Q: The target is a CHRD domain-containing protein from Rhodobacterales.

Target sequence: MPRLTRASATLLAFAATGLLSPAWAEQMMFHADLTGAAQVPPVDTAATGAADVTVDSDAMTVSWTVTYEGLSGDPVAAHFHGPASPEETAPPVIDISANLAQGSAEITPEQMQMIQDGQTYINIHTEANPDGEIRGQVMAAAQ

Starting antibody Fv: VH: QVQLQESGPGLVKPSQTLSLTCSFSGFSFSENVNAIGWIRQPSGKGLEWLAYIVYFDYIRYNPSLKSRLTISKDTSKNQVSLKITSVTAADTAVYFCARLDVTTPAYWGQGTLVTVSS VL: DIQMTQSTSSLSASVGDRVTITCRASQRISRSLAWYQQKPGKAVKLLIYYTNRLQSGVPSRFSGSGSGTDYTLTISSLQQEDFATYFCQQGRNEHFTFGQGTKLEIK

Folding the sequences together gives this model.
């Protein structure tokens, strides 16, 4: 079967395949470094975290991996917030609490635009810091 | 169909507490799109943001009114309530509740007039 | 707080006219700008969000544009039902503010 059509398409097939190079034009990668100093106003904590974020514009999804250490207690919630610059606060727009370490969600065109514009941040909330303990702006990943 | 409707007392005397309720339907209070907020409009004047609440107890108040405002939710009844303490004539307005999509009140109730008069 | 200024408080126009309403923010708002229509006795209606996104159910004669501090709402061919008051709104820093409104009246 490998090839099925593989085969036939044969003849033609292949022309169509590798072609789908737009596939990685449809995905964009972002990174966030989460700290208490990034909170507005800053939070005095030794906790840190990091997030890798992928936006797939064809699927209209966001996916993430988040690591953290040193929180004052277990996370009680976590989200993308936006639209905001690093000096602002904004409402939560994507809830990642149930799948904080790794997950994906469907997003709207405006949510996608916010992420692509660098206007979102990831925020981890704890009982001691209900407005957030560590936060990081989601920015296009450097090469 | 997203629908919101305000209910309130109509007339309140100065120094009393104004209580408002927003009842909504056509959506469930969920983490990704559903915040409910309150906006007011004094007669012939502009709109003033008061407060909003998200389903998981994230609450924000207009800083200039914060000490007088309390917003709360009852998710089992699809209701959000606002209280404003120590009202004066300056609190006379039409009060709207709205569902926010992100930072945009996208769906509004028809409004309820509250008059503060002795 | 970010002030939103609609420099024109009242505007007269005729059915069929192209109308532009402007709104200026006191600082950059990164396209976080919405437009609303208000008629007496009716619920406020969202027209445009995120500067230029048309809300579902809003006629395509409405459009929005702008960047930085300067934003506009355009009605390409005014209809009788479009005579109303129009407000802009910014949503930055969880301190939502509205313009004072522009009343669009029949000429």
């Amino acid at each position: 079967m490998p090839r099925l059509t593989r085969a036939s398409a044969t003849l033609l097939a292949f022309a169509a395949t590798g072609l789908l190079s737009p596939a990685w034009a449809e995905q964009m990668m972002f990174h966030a470094d989460l700290t208490g100093a990034a909170q507005v106003p800053p939070v005095d904590t030794a906790a840190t975290g990091a997030a890798d974020v992928t936006v797939d514009s064809d699927a209209m999804t966001v996916s993430w991996t988040v690591t953290y250490e040193g929180l004052s207690g277990d996370p009680v919630a976590a989200h993308f917030h936006g639209p905001a610059s690093p000096e602002e606060t904004a409402p939560p727009v994507i809830d990642i609490s149930a799948n904080l370490a790794q997950g994906s969600a469907e997003i709207t065109p405006e949510q996608m635009q916010m992420i692509q514009d660098g206007q979102t941040y990831i925020n981890i909330h704890t009982e001691a810091n209900p407005d957030g303990e560590i936060r990081g702006q989601v920015m296009a990943a450097a090469q | 169909q997203v629908q919101l409707q305000e209910s309130g007392p109509g007339l309140v005397k100065p120094s009393q507490t104004l209580s408002l309720t927003c009842s909504f339907s056509g959506f469930s209070f969920s983490e990704n799109v559903n915040a409910i907020g309150w906006i007011r409009q004094p007669s012939g004047k502009g709109l003033e943001w008061l407060a909003y609440i998200v389903y998981f107890d994230y609450i924000r108040y207009n800083p200039s009114l914060k000490s007088r405002l309390t917003i709360s939710k009852d998710t089992s009844k699809n209701q959000v309530s606002l209280k404003i303490t120590s009202v004066t004539a300056a609190d006379t307005a039409v009060y709207f509740c709205a569902r926010l999509d992100v930072t945009t009140p996208a769906y509004w109730g028809q409004g309820t007039l509250v008059t503060v008069s002795s | 707080d970010i002030q939103m200024t609609q420099s024109t408080s009242s505007l007269s126009a005729s059915v069929g006219d192209r109308v532009t309403i402007t709104c200026r923010a006191s600082q950059r708002i990164s396209r976080s700008l919405a437009w609303y229509q208000q008629k007496p006795g009716k619920a406020v209606k969202l027209l445009i969000y995120y500067t230029n996104r048309l809300q579902s159910g809003v006629p395509s004669r409405f459009s929005g544009s702008g960047s930085g501090t300067d934003y506009t709402l355009t009605i390409s061919s005014l209809q009788q039902e479009d005579f109303a008051t129009y407000f802009c709104q910014q949503g930055r820093n969880e301190h939502f503010t509205f313009g004072q409104g522009t009343k669009l009246e029949i000429k």

All structures and outcomes here are computed predictions, untested by experiment.

Numbering each chain sequentially, what do light S30L and Y50I do?

A: They are predicted to impair binding severely. Light Ser30 has no stable contact, while light Tyr50 grazes target Gln113 and Asp117. The mutant cannot be placed reliably, so contacts do not explain the drop.

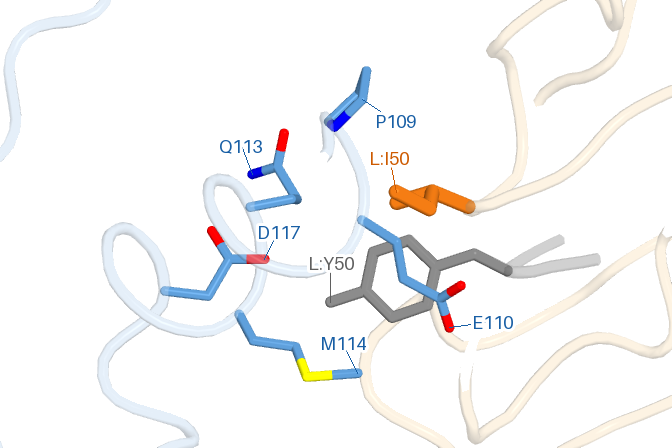
Light Y50I, old side chain gray and new orange, with target Pro109, Glu110, Gln113, Met114 and Asp117 in blue. Dashes in these pictures mark polar contacts in a single prediction; the text follows the consensus of the predictions, so the two can differ.

Q: What about heavy N32R with light E94R?

A: This mutant ranks far worse. Heavy Asn32 only skims the target, but light Glu94 hydrogen-bonds to target Thr89 and lies against Thr89, Ala90 and Pro91. A longer, oppositely charged side chain may not suit that loop, though no dependable pose emerges and either mutation could be responsible.

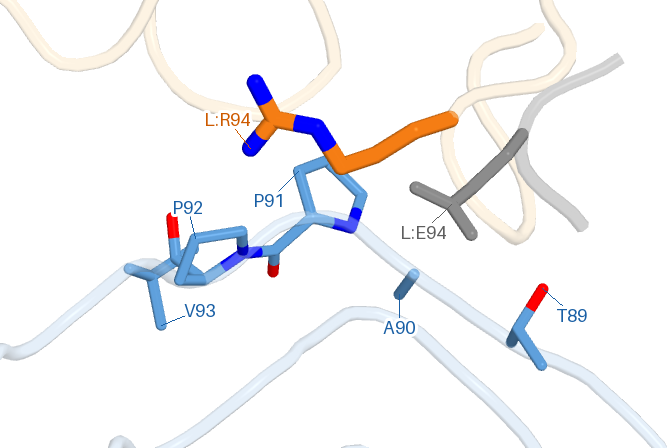
Light E94R laid onto the earlier design's pose, with target Thr89 through Val93.

Q: And light N93D with E94R?

A: Predicted affinity is far lower. Light Asn93 rests against target Glu88 and hydrogen-bonds to the Thr89 backbone. Aspartate cannot donate such a bond and might repel Glu88. The mutant's placement is uncertain, and E94R, although shared with the previous mutant, is not isolated.

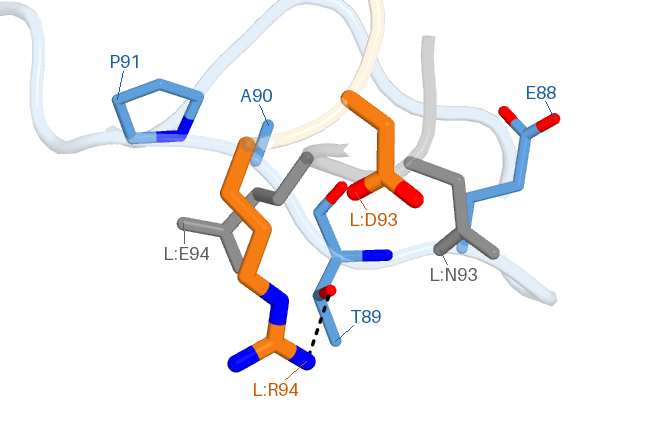
Light N93D and E94R with target Glu88, Thr89, Ala90 and Pro91.

Q: How do heavy Y55Q and T103A fare?

A: The pair ranks better and becomes the current lead. Heavy Tyr55 brushes target Asp95, whereas Gln55 has no lasting contact. Heavy Thr103 meets target Pro83 and Pro91, and the smaller Ala103 keeps only Pro91. Meanwhile light Tyr50 reaches target Pro83, and light Arg53 gains a salt bridge to target Asp117. These indirect gains may explain the improvement.

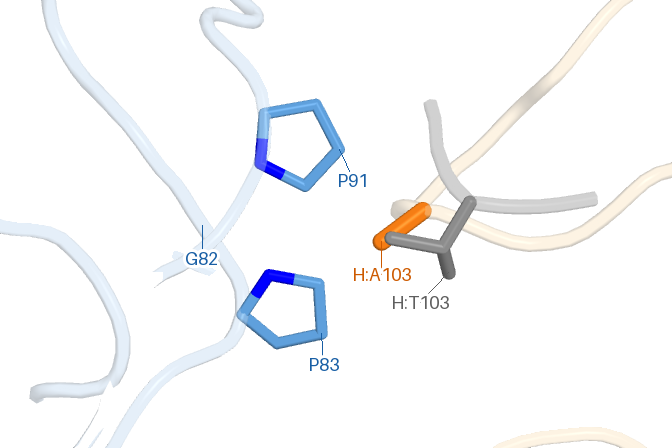
Heavy T103A with target Gly82, Pro83 and Pro91.

Q: What happens on adding light S32G and N93V?

A: The mutant is expected to be a much weaker binder. Light Gly32 loses serine's faint contact with target Pro83. Light Val93, whose side chain cannot hydrogen-bond, leaves target Glu88 and Thr89 for Pro91. The pose moves, breaking the light Arg53 salt bridge and drawing light Glu94 off target Ala90 and Pro91, which probably adds to the cost.

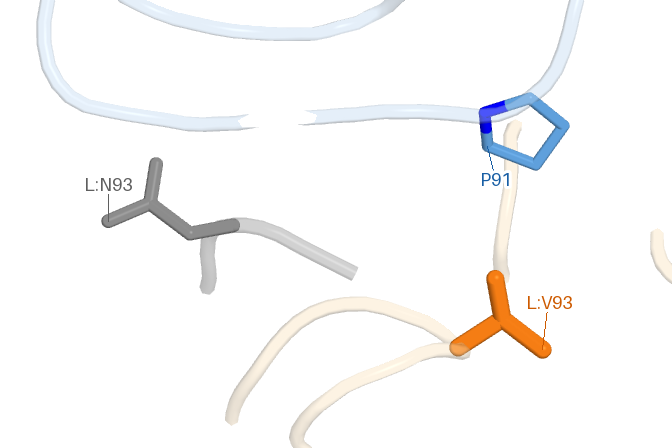
Light N93V with target Pro91, the old binder laid onto the new pose.

Q: And heavy V54G with R60L?

A: They are predicted to impair binding greatly. Heavy Val54 sits against target Pro92, a contact glycine cannot keep. Heavy Arg60 forms a salt bridge with target Asp131, whereas neutral leucine merely grazes Pro91. The antibody shifts, trading several other contacts, and either loss could contribute.

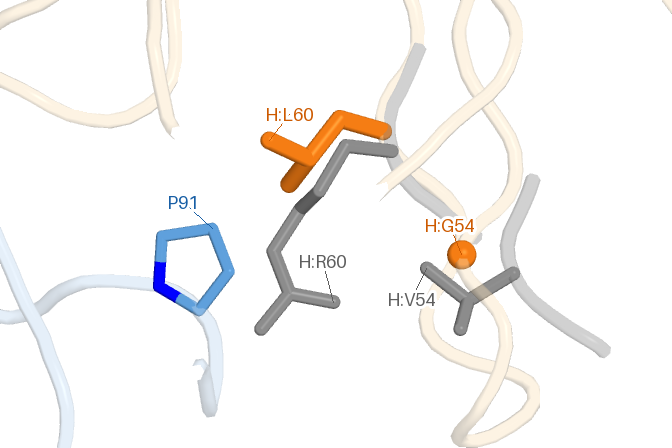
Heavy V54G and R60L with target Pro91, the old binder laid onto the new pose.

Q: What does heavy N32G do alone?

A: It is predicted to improve binding and joins the current lead. Heavy Asn32, in CDR-H1, by now hydrogen-bonds to the backbone of target Glu106, while Gly32 just brushes Asp95. In a shifted pose, heavy Tyr58 bonds to the target Ala90 backbone, heavy Phe56 meets target Ala77 and light Tyr50 meets target Glu110, although other contacts go, including the Asp117 salt bridge. Removing the side chain may let the antibody settle more favorably.

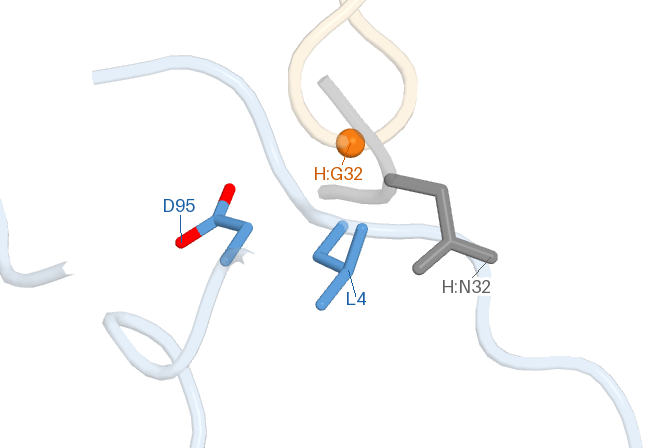
Heavy N32G with target Leu4 and Asp95, the old binder laid onto the new pose.

Q: How about heavy V54Y?

A: Predicted affinity is about the same, so valine stays. Both side chains lie against target Pro92, suggesting that either provides enough nonpolar surface. With the larger ring, heavy Tyr52 loses target Pro91 and light Tyr50 loses target Gln113, at no evident net cost.

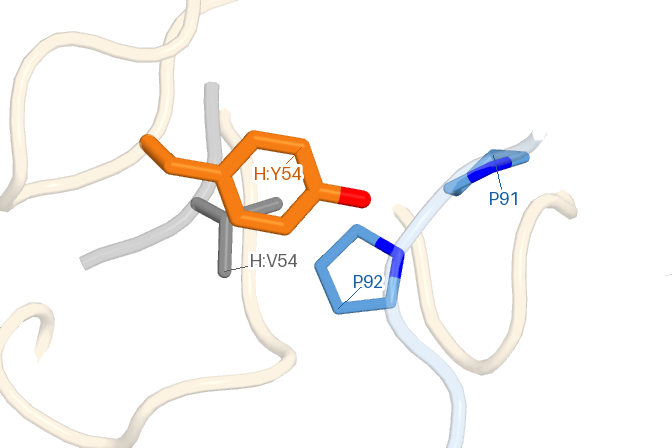
Heavy V54Y with target Pro91 and Pro92.

Q: And heavy T104S?

A: It ranks about level with the current lead and is not kept. Neither residue at this CDR-H3 position contacts the target consistently. Target Glu110 gains a contact with heavy Val102 but loses its salt bridge to light Arg53, changes that may offset each other.

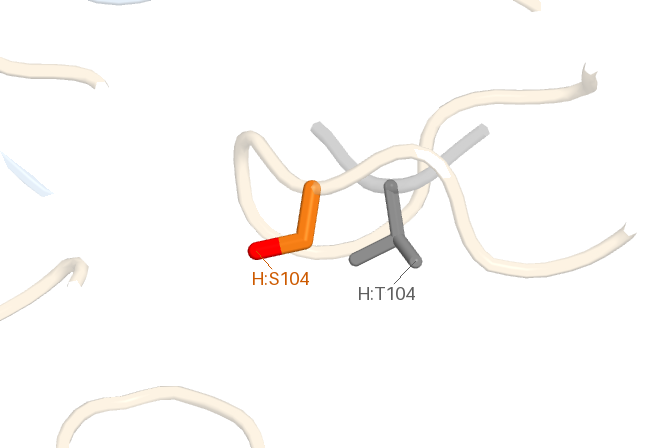
Heavy T104S, with no target residue close enough to draw.

Q: What comes of light R53K?

A: The mutant is predicted to bind more weakly. Light Arg53, in CDR-L2, lies along target Pro109 and Glu110 and pairs with the glutamate's charge. Lysine is also positive, yet only skims target Gln113, and light Tyr50 loses Glu110 too. Charge alone apparently does not preserve the hold on this helix.

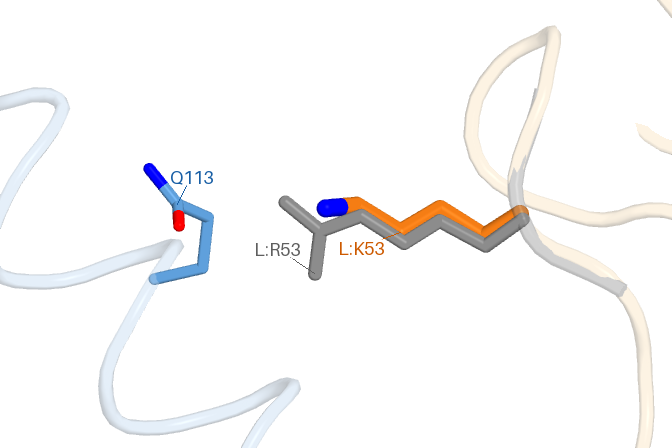
Light R53K with target Gln113, the old binder laid onto the new pose.

Q: What about heavy A103R with T104S?

A: This combination ranks far worse. Heavy Ala103 touches target Pro91, and heavy Thr104 has no regular partner. Since T104S alone is neutral, the bulky arginine may fit poorly in this lead or alongside serine, but there is no trustworthy pose to show how.

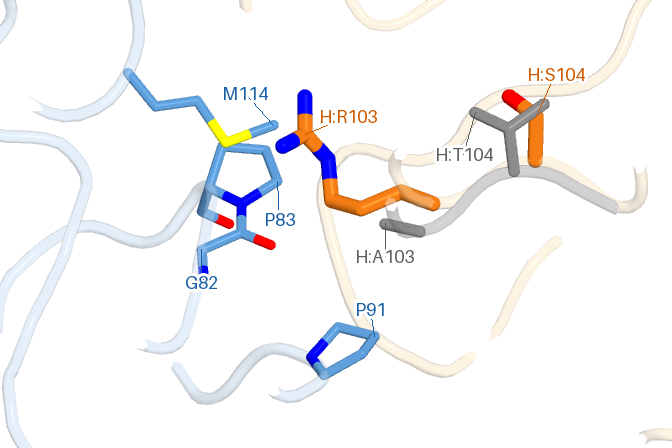
Heavy A103R and T104S laid onto the earlier design's pose, with target Gly82, Pro83, Pro91 and Met114.

Q: And light R53N with N93G?

A: Predicted affinity is higher, and both enter the current lead. Light Asn53 exchanges arginine's salt bridge with target Glu110 for a hydrogen bond to Gln113. Light Gly93 gives up target Glu88 and Thr89 but bonds backbone to backbone with Pro83, perhaps because glycine lets CDR-L3 approach closely. As the pose shifts, heavy Val102 gains target Val93, and heavy Tyr58 leaves target His81 and His125 for Pro91. Neither mutation can be credited alone.

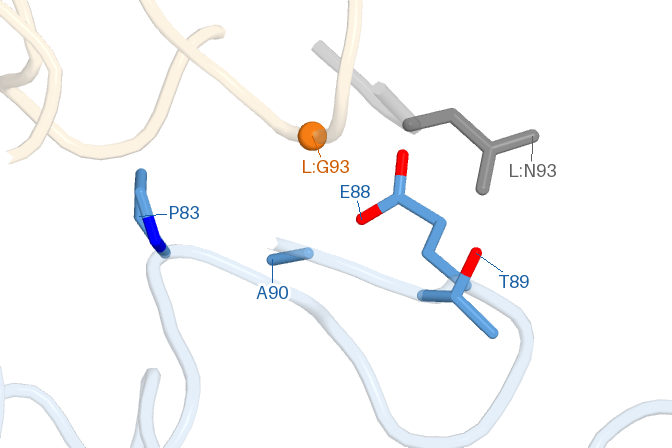
Light N93G with target Pro83, Glu88, Thr89 and Ala90.

Q: How does heavy V33W fare?

A: It is expected to give a weaker binder. Heavy Val33 fits against target Pro92, Val93, Ile94 and Asp95. Tryptophan loses Ile94, and heavy Val54 loses target Pro92. The large ring may crowd this strand, outweighing a new bond from light Glu94 to the target Ala90 backbone.

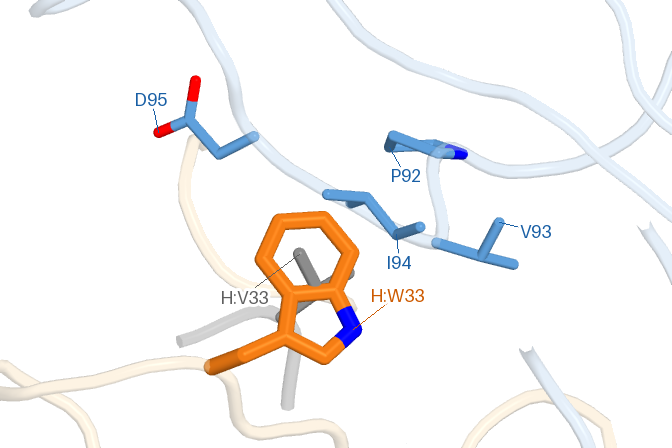
Heavy V33W with target Pro92, Val93, Ile94 and Asp95.

Q: What do heavy F56T and light Y50I do?

A: The mutant is predicted to bind far more weakly. Heavy Phe56 covers target His79 and Asp95, which threonine hardly reaches. Light Tyr50 lies across target Glu110, Gln113 and Met114 and hydrogen-bonds to Asp117; isoleucine, shorter and lacking a hydroxyl, keeps only Glu110 and Gln113. Light Ser30 also loses target Gln119, and heavy Asp101 nears target Glu110, a likely repulsion.

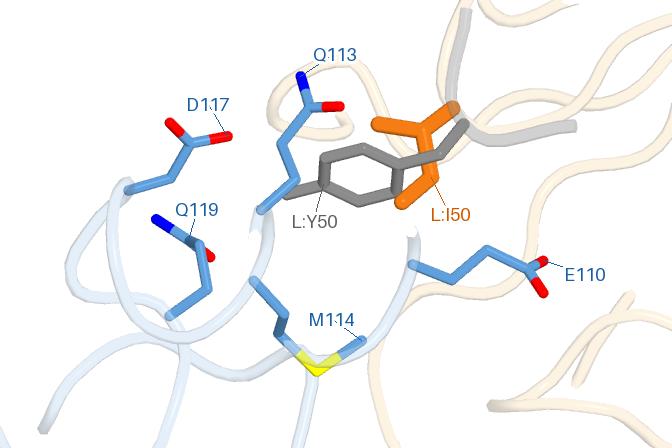
Light Y50I with target Glu110, Gln113, Met114, Asp117 and Gln119.

Q: And heavy A103R by itself?

A: It is predicted to bind more tightly and becomes the current lead. Heavy Ala103 now only grazes target Pro83 and Glu110, while arginine's long side chain lies against Pro83, Pro91 and Val93. Heavy Gln55 gains a hydrogen bond to target Asp95, though heavy Phe56 loses target His79 and Asp95. The benefit seems to come from packing, as arginine forms no salt bridge. The contrast with its earlier showing may reflect the pose adopted after light R53N and N93G, or the retained heavy Thr104.

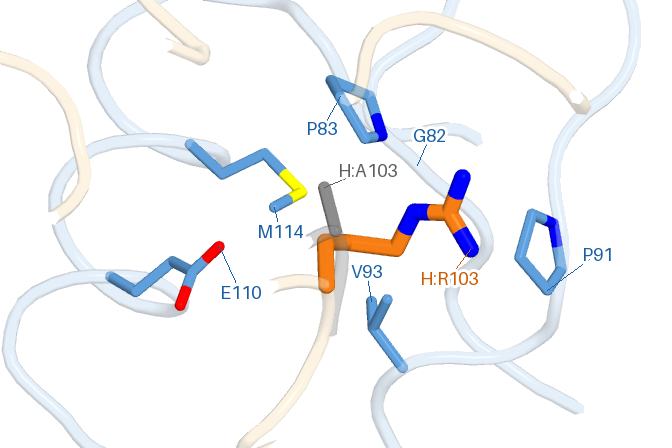
Heavy A103R with target Gly82, Pro83, Pro91, Val93, Glu110 and Met114.

Q: Which design is best overall?

A: The one carrying heavy N32G, Y55Q and T103R with light R53N and N93G. It ranks far better than the start, and its interface is confidently predicted.

Its sequence: VH: QVQLQESGPGLVKPSQTLSLTCSFSGFSFSEGVNAIGWIRQPSGKGLEWLAYIVQFDYIRYNPSLKSRLTISKDTSKNQVSLKITSVTAADTAVYFCARLDVRTPAYWGQGTLVTVSS VL: DIQMTQSTSSLSASVGDRVTITCRASQRISRSLAWYQQKPGKAVKLLIYYTNNLQSGVPSRFSGSGSGTDYTLTISSLQQEDFATYFCQQGRGEHFTFGQGTKLEIK

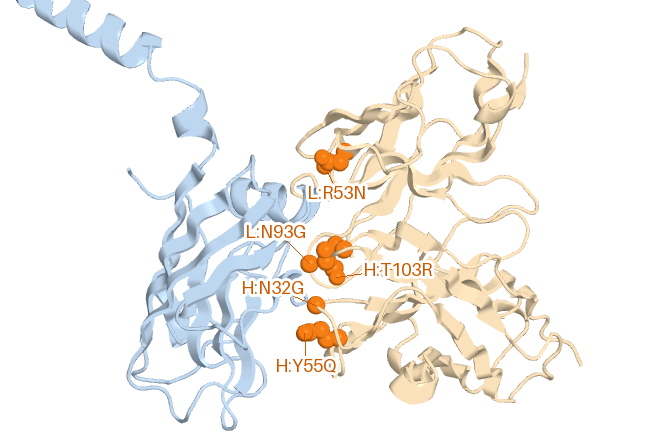
The whole complex, target pale blue and binder pale orange, with side chains that differ from the start as orange spheres.

Q: What does this target want from a binder?

A: The predictions favor nonpolar packing around target Pro83, Pro91, Pro92 and Val93. It comes from heavy Tyr52 and Tyr58, compact valines at heavy 33, 54 and 102 and, where the context allows, the long heavy Arg103.

Along the target helix from Glu110 to Asp117, they favor aromatic light Tyr49 and Tyr50 amid polar partners: heavy Thr104 for target Glu110, light Asn53 for target Gln113 and light Arg31 for target Asp117. Elsewhere, light Arg92 pairs with target Glu88, while light Glu94, light Ser30 and heavy Gln55 hydrogen-bond to target Thr89, Gln119 and Asp95, respectively. Glycine is favored at heavy 32 and, together with light Asn53, at light 93.

The predictions argue against tryptophan at heavy 33 and lysine at light 53. Less certainly, since they appear only in double mutants, they also discourage light Ile50, Val93 and Arg94, removing the side chain at heavy 54, and replacing heavy Phe56 or Arg60.